# Designing a minibinder for an ArsC/Spx/MgsR family protein

This site on an ArsC/Spx/MgsR family protein from Bacillus badius mixes oily leucines with charged side chains and exposed backbone. A binder must cover the hydrophobic surface without stranding polar groups away from water. The structures and binding effects described here all come from computation, not experiment.

Target sequence: MKKHVRLYYTRNNPQVRNTRKFFEENSIVYTEQCLLEERLSFDQFLEMLKNSLDGATEIISHRSHTAKKLIEEGVDIENMKLSQLFEIVQQQPKLLASLIIVCEGLTIVGYNEDELRTLLPRNQKEQLFHESLVLAKGLDVQSYDHAAEMAG

Starting binder, 74 residues: MLDFSEFSLRELREANRKLAREVARESGEELPDPVAVYTKFSQVSDAADLVQRGEGDEESEAILEEFLRIVRSN

Structure prediction before any mutation:
Amino acid sequence: MKKHVRLYYTRNNPQVRNTRKFFEENSIVYTEQCLLEERLSFDQFLEMLKNSLDGATEIISHRSHTAKKLIEEGVDIENMKLSQLFEIVQQQPKLLASLIIVCEGLTIVGYNEDELRTLLPRNQKEQLFHESLVLAKGLDVQSYDHAAEMAG
Amino acid sequence: MLDFSEFSLRELREANRKLAREVARESGEELPDPVAVYTKFSQVSDAADLVQRGEGDEESEAILEEFLRIVRSN
């Protein structure tokens, strides 16, 4: 099954360039959207959120200048309606992390090669996984079980 | 009528925690499968869209009813 991988960014920084390289080297089909040039739709925003609600992945850049300014102005990002937050994100996309990768069932924030490897085709993942399993059986089988907990 | 645009981030995270707890319980696992949680949320949002457009059916309404039961639980 081919997943629709979307690469969202606000700055063409080294993390974005490394992500493109990873996708291209591994034949991962993806589309890009620069959030400064093309507004995020509500459906796209909700898709990012669905995968980030467990607290392990955060799409809001809380330490950004944008976030700090909103907090100083009394904006309550966590408790405002999503419709209102969405309007802020459309107007000030730097409120989001600078690199967000979205596919069905997964959101990745920033460049993380271990998480990006979960996007690899099954046969390529099986080969890399087999090699890792051989090493892990020599060292620690529980590391393999931990990878399964990451939902894929 | 369920409309996620009226939720806050806090409310969505709480709903997600309750869904995740239900997913883990159904699977018998200590930790919920994030893909399964995402899938349930997506089924709910799809059902909500259908009902809002007047295109809902028995399945759509059952999905929303189950979601509301889960979210309203403590």

The binder meets the target with its N-terminal loop and first two helices. Each mutant is made from, and compared with, the current lead, initially this starting binder.

## Proline 34 to glutamate

Binder Pro34, in helix 2, has no steady target contact. Can glutamate replace it?

The mutant is predicted to bind much worse. Glu34 finds no steady partner, the pose shifts, and binder Tyr38 loses its hydrogen bond to target Glu47. Proline's rigidity may help position the helix.

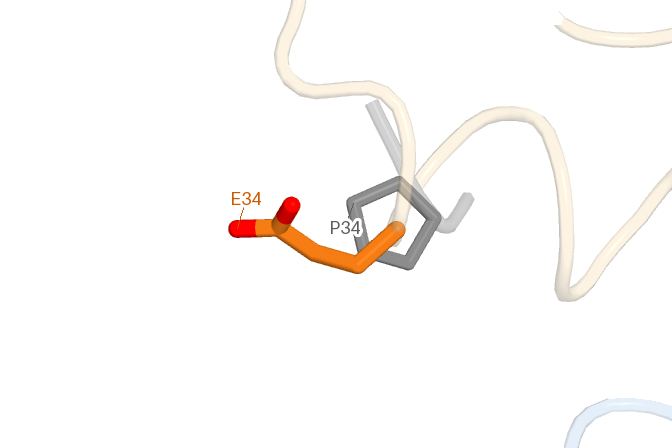
Proline 34 (gray, old binder overlaid on the new pose) to glutamate (orange), with no target residue (otherwise blue) near enough to draw. Dashes in these pictures mark polar contacts in a single prediction; the text goes by what most predictions agree on, which may be fewer bonds.

## Leucine 9 to lysine

Binder Leu9, in helix 1, packs against target Leu49, Glu78, Leu82 and Leu85. How does lysine fare here?

Predicted affinity decreases sharply. Lys9 forms salt bridges with target Glu58 and Glu78 but leaves Leu82 and Leu85, while binder Arg13 loses its Glu58 bridge. The new ion pairs apparently cannot repay the lost hydrophobic packing.

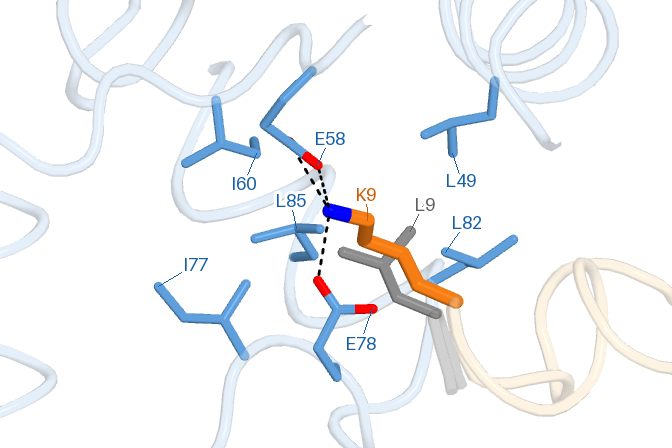
Leucine 9 to lysine, with target Leu49, Glu58, Glu78, Leu82 and Leu85.

## Glutamate 6 to glutamine, serine 8 to threonine

In the binder's loop, Glu6 forms a salt bridge with target Lys81, and Ser8 touches target Asn79. What follows from changing both?

Predicted binding is essentially unchanged. Gln6 hydrogen-bonds to Lys81, and Thr8 adds contact with target Met80, suggesting that the salt bridge is replaceable.

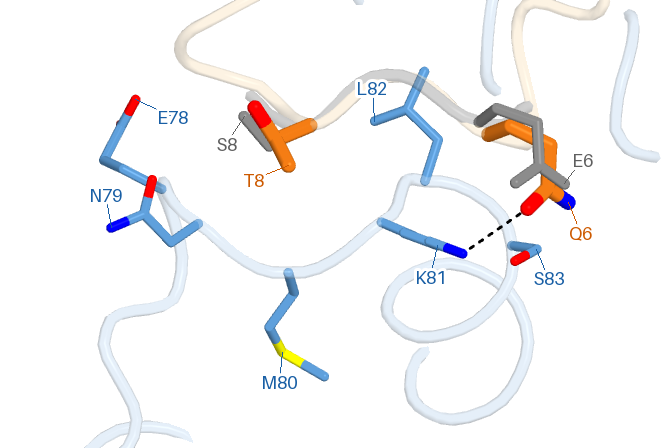
Glutamate 6 to glutamine and serine 8 to threonine, with target Asn79, Met80 and Lys81.

## Leucine 12 to phenylalanine, phenylalanine 41 to methionine

Binder Leu12 (helix 1) touches target Leu53 and Leu82, and binder Phe41 (helix 2) also touches Leu53. What do these hydrophobic replacements do?

The modelled interface improves, and this mutant becomes the current lead. In a shifted pose, Phe12 contacts target Leu46, Leu49, Lys50 and Leu82, while Met41 lies against Lys50. The ring probably fills the leucine patch better, though neither mutation can be credited alone.

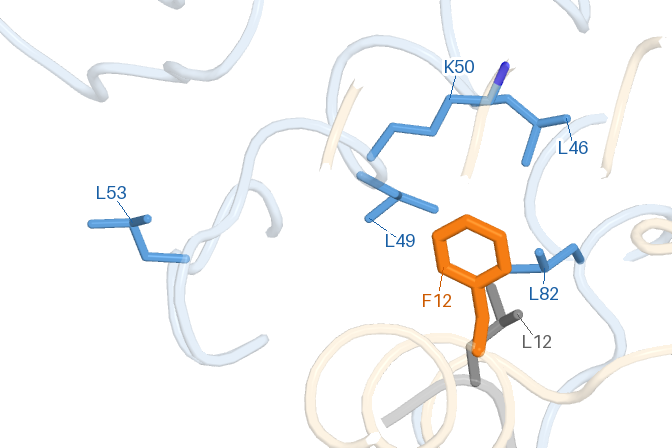
Leucine 12 to phenylalanine, with target Leu46, Leu49, Lys50, Leu53 and Leu82.

## Tyrosine 38 to lysine, methionine 41 to leucine

Binder Tyr38 hydrogen-bonds to target Glu47 and packs against it, Lys50, Glu104 and Gly105; binder Met41 touches Lys50. Do lysine and leucine suit these positions?

The pair is predicted to weaken binding greatly. Leu41 still touches Lys50, and Lys38 forms a salt bridge with Glu47 but packs only against Glu104. Losing the ring's broad coverage is a plausible cause.

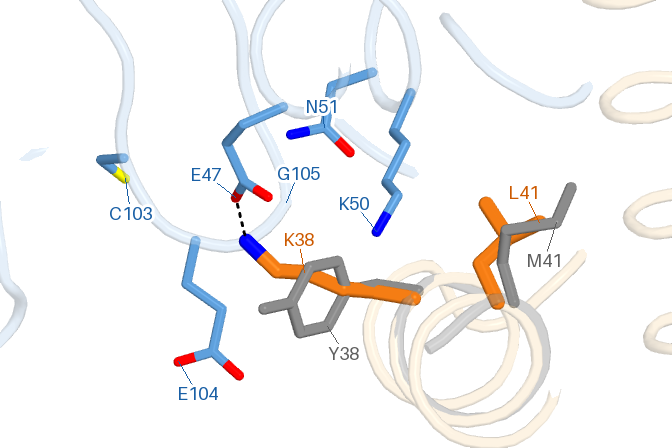
Tyrosine 38 to lysine and methionine 41 to leucine, old binder overlaid, with target Glu47, Lys50 and Glu104.

## Asparagine 16 to glutamine

Binder Asn16, in helix 1, hydrogen-bonds to the backbone of target Leu49 and Lys50. Does a longer amide matter?

Predicted affinity holds steady. Gln16 keeps these bonds and reaches target Ser52 and Leu53, but binder Arg13 loses its bridge to target Glu58, perhaps cancelling the gain.

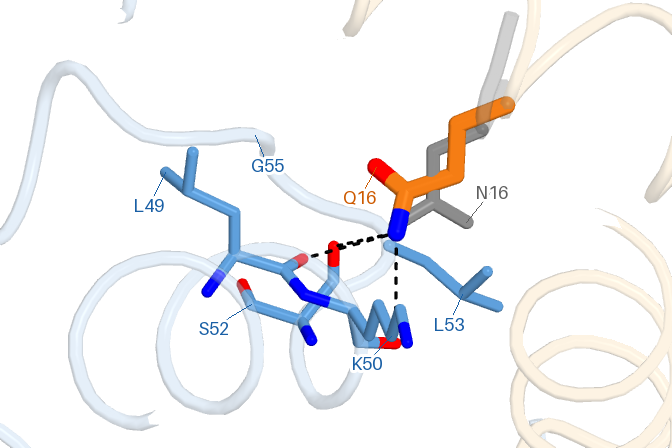
Asparagine 16 to glutamine, with target Leu49, Lys50, Ser52 and Leu53.

## Threonine 39 to arginine

Binder Thr39, in helix 2, makes no lasting target contact. What happens with arginine?

This mutation is predicted to strengthen binding and joins the current lead. Arg39 forms a salt bridge with target Glu104, which binder Val35 now touches too. Its length and charge seem to add a partner without sacrificing core packing.

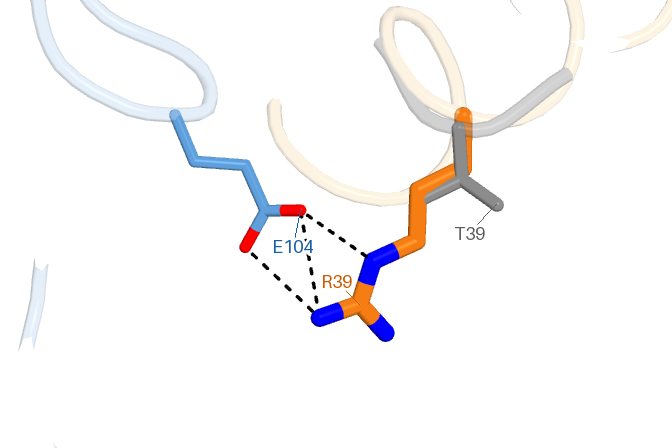
Threonine 39 to arginine, with target Glu104.

## Serine 42 to asparagine

Binder Ser42, in helix 2, only grazes target Glu47 and Lys50. Does asparagine make a difference?

The mutant performs about equally in silico. Asn42 hydrogen-bonds to Lys50, but that bond may merely replace one to water.

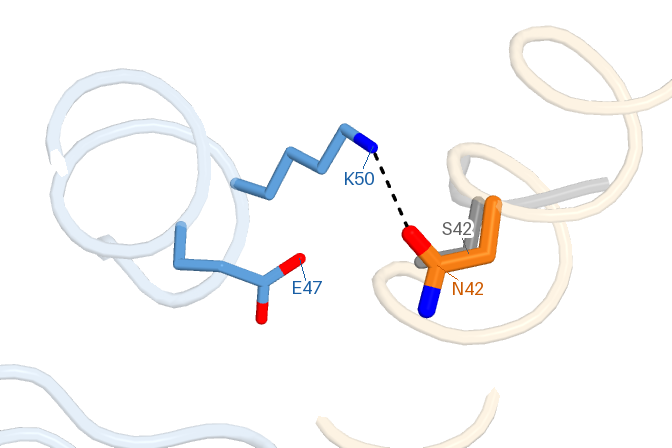
Serine 42 to asparagine, with target Glu47 and Lys50.

## Phenylalanine 7 to asparagine, leucine 9 to tyrosine

Binder Phe7 makes a backbone hydrogen bond with target Leu82, and binder Leu9 sits among the target's leucines. How does this pair of mutations fare?

The modelled interface deteriorates badly. Asn7 keeps its bond; Tyr9 reaches target Ile60 but loses a backbone bond to Glu78. Tyrosine may be too bulky, or Phe7 may support the binder's fold.

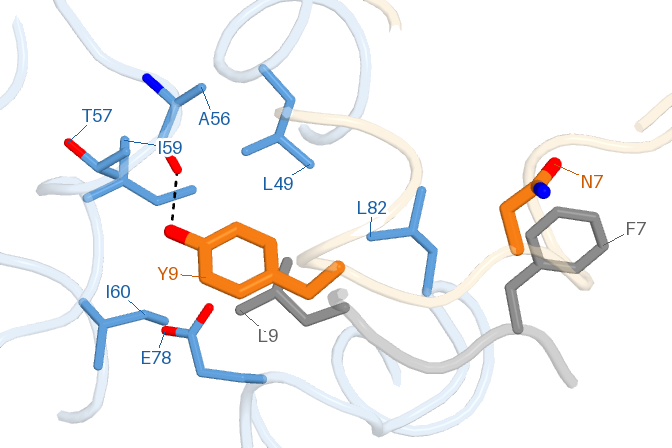
Phenylalanine 7 to asparagine and leucine 9 to tyrosine, with target Leu49, Ile60, Glu78 and Leu82.

## Serine 8 to histidine

Binder Ser8 rests against target Asn79 just before helix 1. What does a ring do here?

Predicted affinity decreases. His8 adds contact with target Met80 and Lys81, but binder Leu9 loses target Leu85. Since threonine was tolerated, a small hydroxyl side chain may best cap the helix.

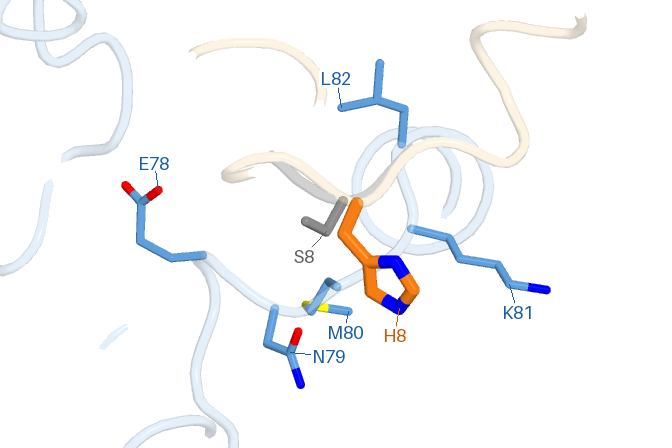
Serine 8 to histidine, with target Asn79, Met80 and Lys81.

## Serine 8 to leucine, proline 34 to methionine

Binder Ser8 touches target Asn79, and binder Pro34 now contacts target Leu53 and Gly105. Can larger hydrophobic residues serve?

The mutant is predicted to bind far worse, with no reliable docking arrangement. Contacts therefore cannot explain it, though both positions have already proved sensitive individually.

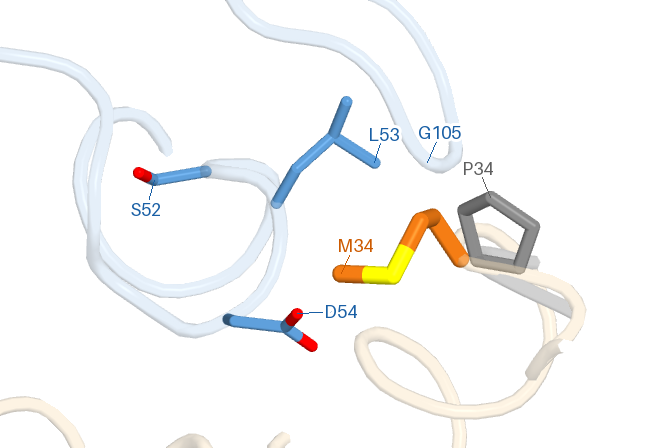
Proline 34 to methionine, overlaid on the earlier pose, with target Leu53, Asp54 and Gly105.

## Glycine 56 to alanine

Binder Gly56 lies in a loop without steady target contact. Does adding a methyl group register?

Predicted binding stays about level, and the alanine likewise stays clear of the target.

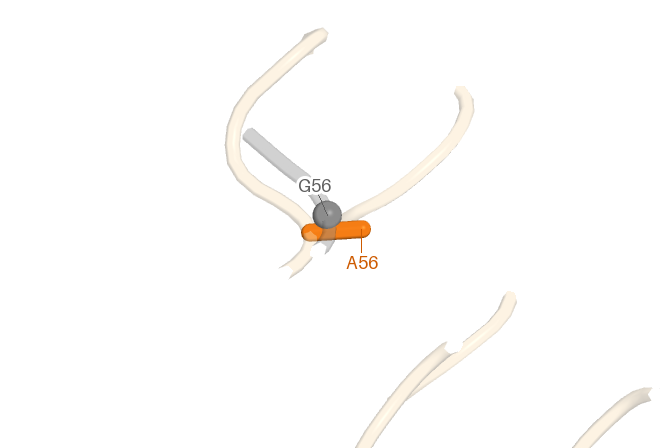
Glycine 56 to alanine, with no target residue near enough to draw.

## Serine 5 to valine

Binder Ser5, in the N-terminal loop, touches target Phe42 and makes backbone hydrogen bonds with Leu82 and Ser83. How does valine compare?

It underperforms severely in silico. Val5 retains Phe42 and Ser83 but loses the Leu82 bond. Its branched side chain may distort the backbone pairing.

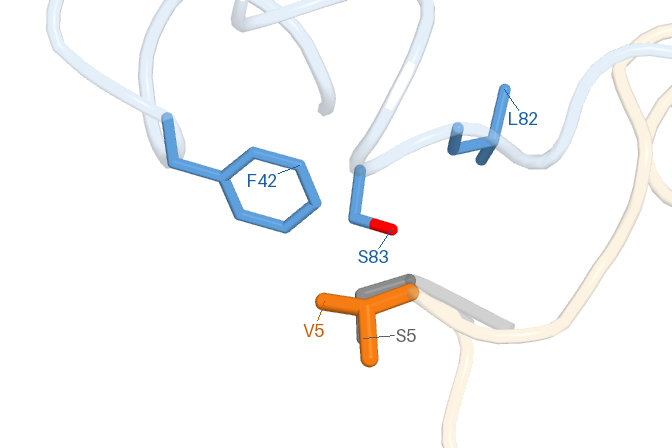
Serine 5 to valine, with target Phe42, Leu82 and Ser83.

## Arginine 17 to alanine, serine 45 to tryptophan

Binder Arg17 (helix 1) brushes target Asp54, and binder Ser45 (helix 2) hydrogen-bonds to target Lys50. What if one shrinks and the other grows?

Predicted affinity decreases steeply. Ala17 still brushes Asp54. Trp45 trades the Lys50 bond for target Leu46, which binder Phe4 no longer touches. Tryptophan may crowd the loop, although its effect is not isolated.

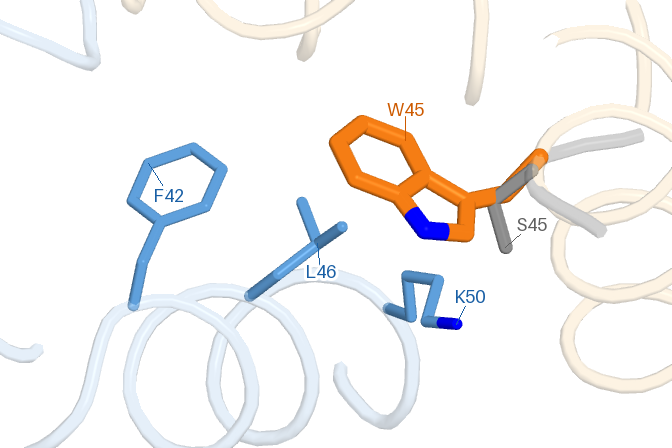
Serine 45 to tryptophan, with target Phe42, Leu46 and Lys50.

## Alanine 20 to glycine

Binder Ala20, in helix 1, makes only glancing contact with target Asp54. Does its methyl group matter?

Removing it is predicted to weaken binding. Gly20 has no steady contact, and binder Arg13 and Asn16 lose interactions with target Asp54 and Gly55. Glycine probably loosens the helix.

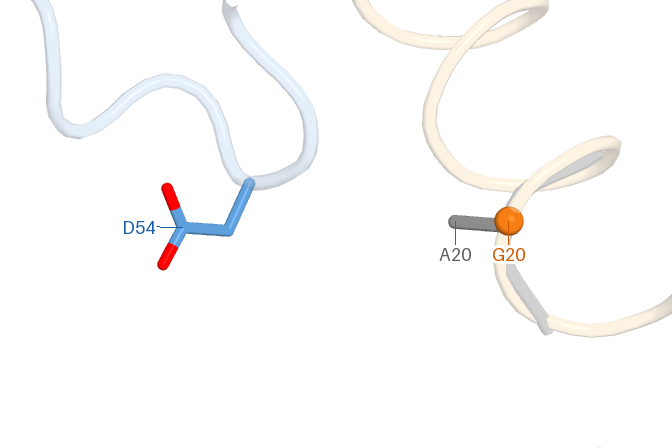
Alanine 20 to glycine, with target Asp54.

## Phenylalanine 4 to isoleucine, tyrosine 38 to glutamate

Binder Phe4 packs against target Leu46, and binder Tyr38 spans target Glu47, Lys50, Asn51 and Glu104. What follows from replacing both rings?

The mutant is predicted to bind worse. Ile4 keeps Leu46. Glu38 hydrogen-bonds to target Asn51 and Gly105 but sits near Glu47, where like charges probably repel.

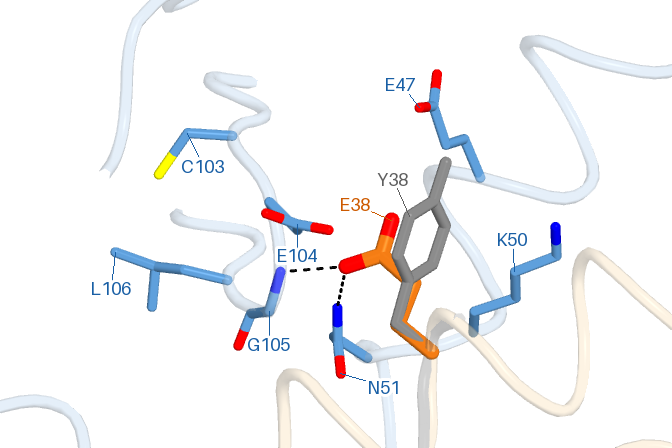
Tyrosine 38 to glutamate, old binder overlaid, with target Glu47, Asn51, Glu104 and Gly105.

## Tyrosine 38 to glutamine

Binder Tyr38 both packs against and hydrogen-bonds to target Glu47. Can a neutral amide stand in?

The modelled interface deteriorates. Gln38 bonds to the backbone of target Gly105 but loses Glu47 and Asn51. With positive, negative and neutral replacements all in weaker mutants, tyrosine's combination of ring and hydroxyl appears important.

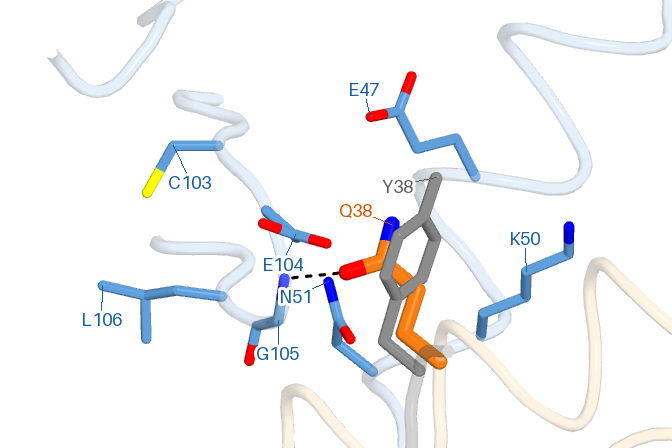
Tyrosine 38 to glutamine, with target Glu47, Asn51, Glu104 and Gly105.

## Phenylalanine 7 to leucine, phenylalanine 12 to aspartate

Binder Phe7 pairs with the backbone of target Leu82, and binder Phe12 covers target Leu46, Leu49, Lys50 and Leu82. How do these substitutions fare?

They are predicted to weaken binding drastically, leaving no trustworthy model of the complex. Burying aspartate among leucines is the likelier cause, but Leu7 may contribute.

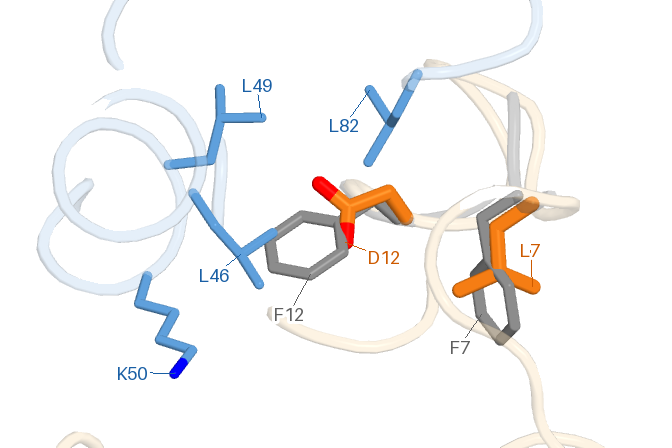
Phenylalanine 7 to leucine and phenylalanine 12 to aspartate, overlaid on the earlier pose, with target Leu46, Leu49, Lys50 and Leu82.

## Arginine 13 to leucine, proline 32 to asparagine

Binder Arg13 forms salt bridges with target Glu58 and Glu78 and bonds to the Gly55 backbone; the binder's loop residue Pro32 skims target Asp54. What does changing both do?

The mutant underperforms heavily in silico. Leu13 touches only target Ala56, and Asn32 grazes Leu53. Losing arginine's polar network probably hurts, though proline's rigidity may also count.

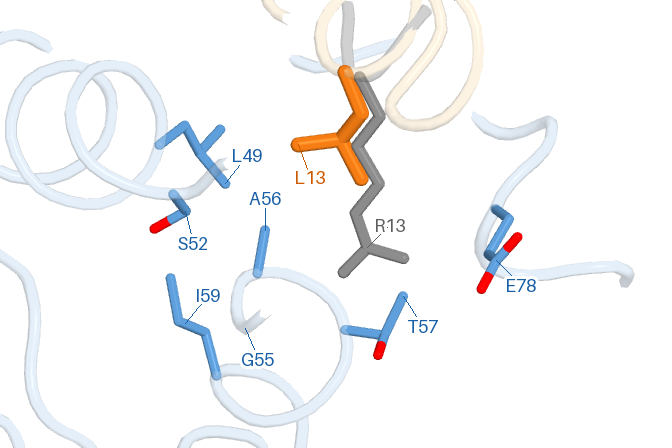
Arginine 13 to leucine, with target Gly55, Ala56 and Glu78.

## What this target wants from a binder

The best design carries leucine 12 to phenylalanine, phenylalanine 41 to methionine and threonine 39 to arginine. It is predicted to bind far better than the starting binder, with a confidently modelled interface.

Final sequence: MLDFSEFSLREFREANRKLAREVARESGEELPDPVAVYRKMSQVSDAADLVQRGEGDEESEAILEEFLRIVRSN

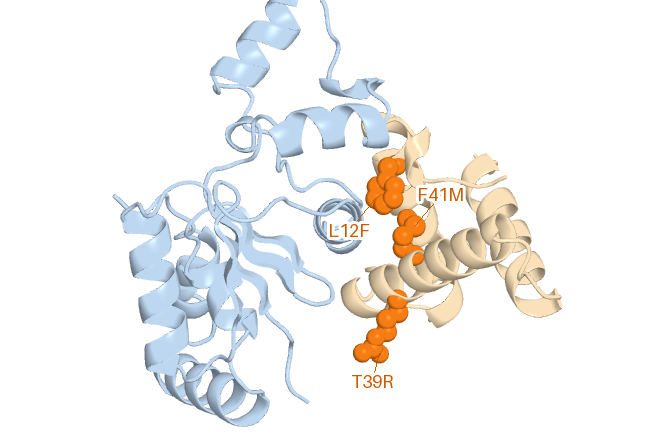
The final complex, with the target pale blue, the binder pale orange and the changed side chains as orange spheres.

The predictions favor a hydrophobic center, with binder Leu9 and Phe12 against the target's leucines and Met41 alongside target Lys50. Around it, they favor binder Arg13 for target Glu58 and Glu78, Tyr38 for target Glu47, and Arg39 for target Glu104.

They also favor preserving the binder's shape: serine at 5 for backbone pairing, a small hydroxyl side chain at 8, alanine at 20 and proline at 34. Binder positions 6, 16, 42 and 56 tolerate conservative changes. The predictions argue against charge at 9 or 12, bulk at 8 or 45, and replacing Tyr38, although the evidence at 12 and 45 comes only from paired mutations.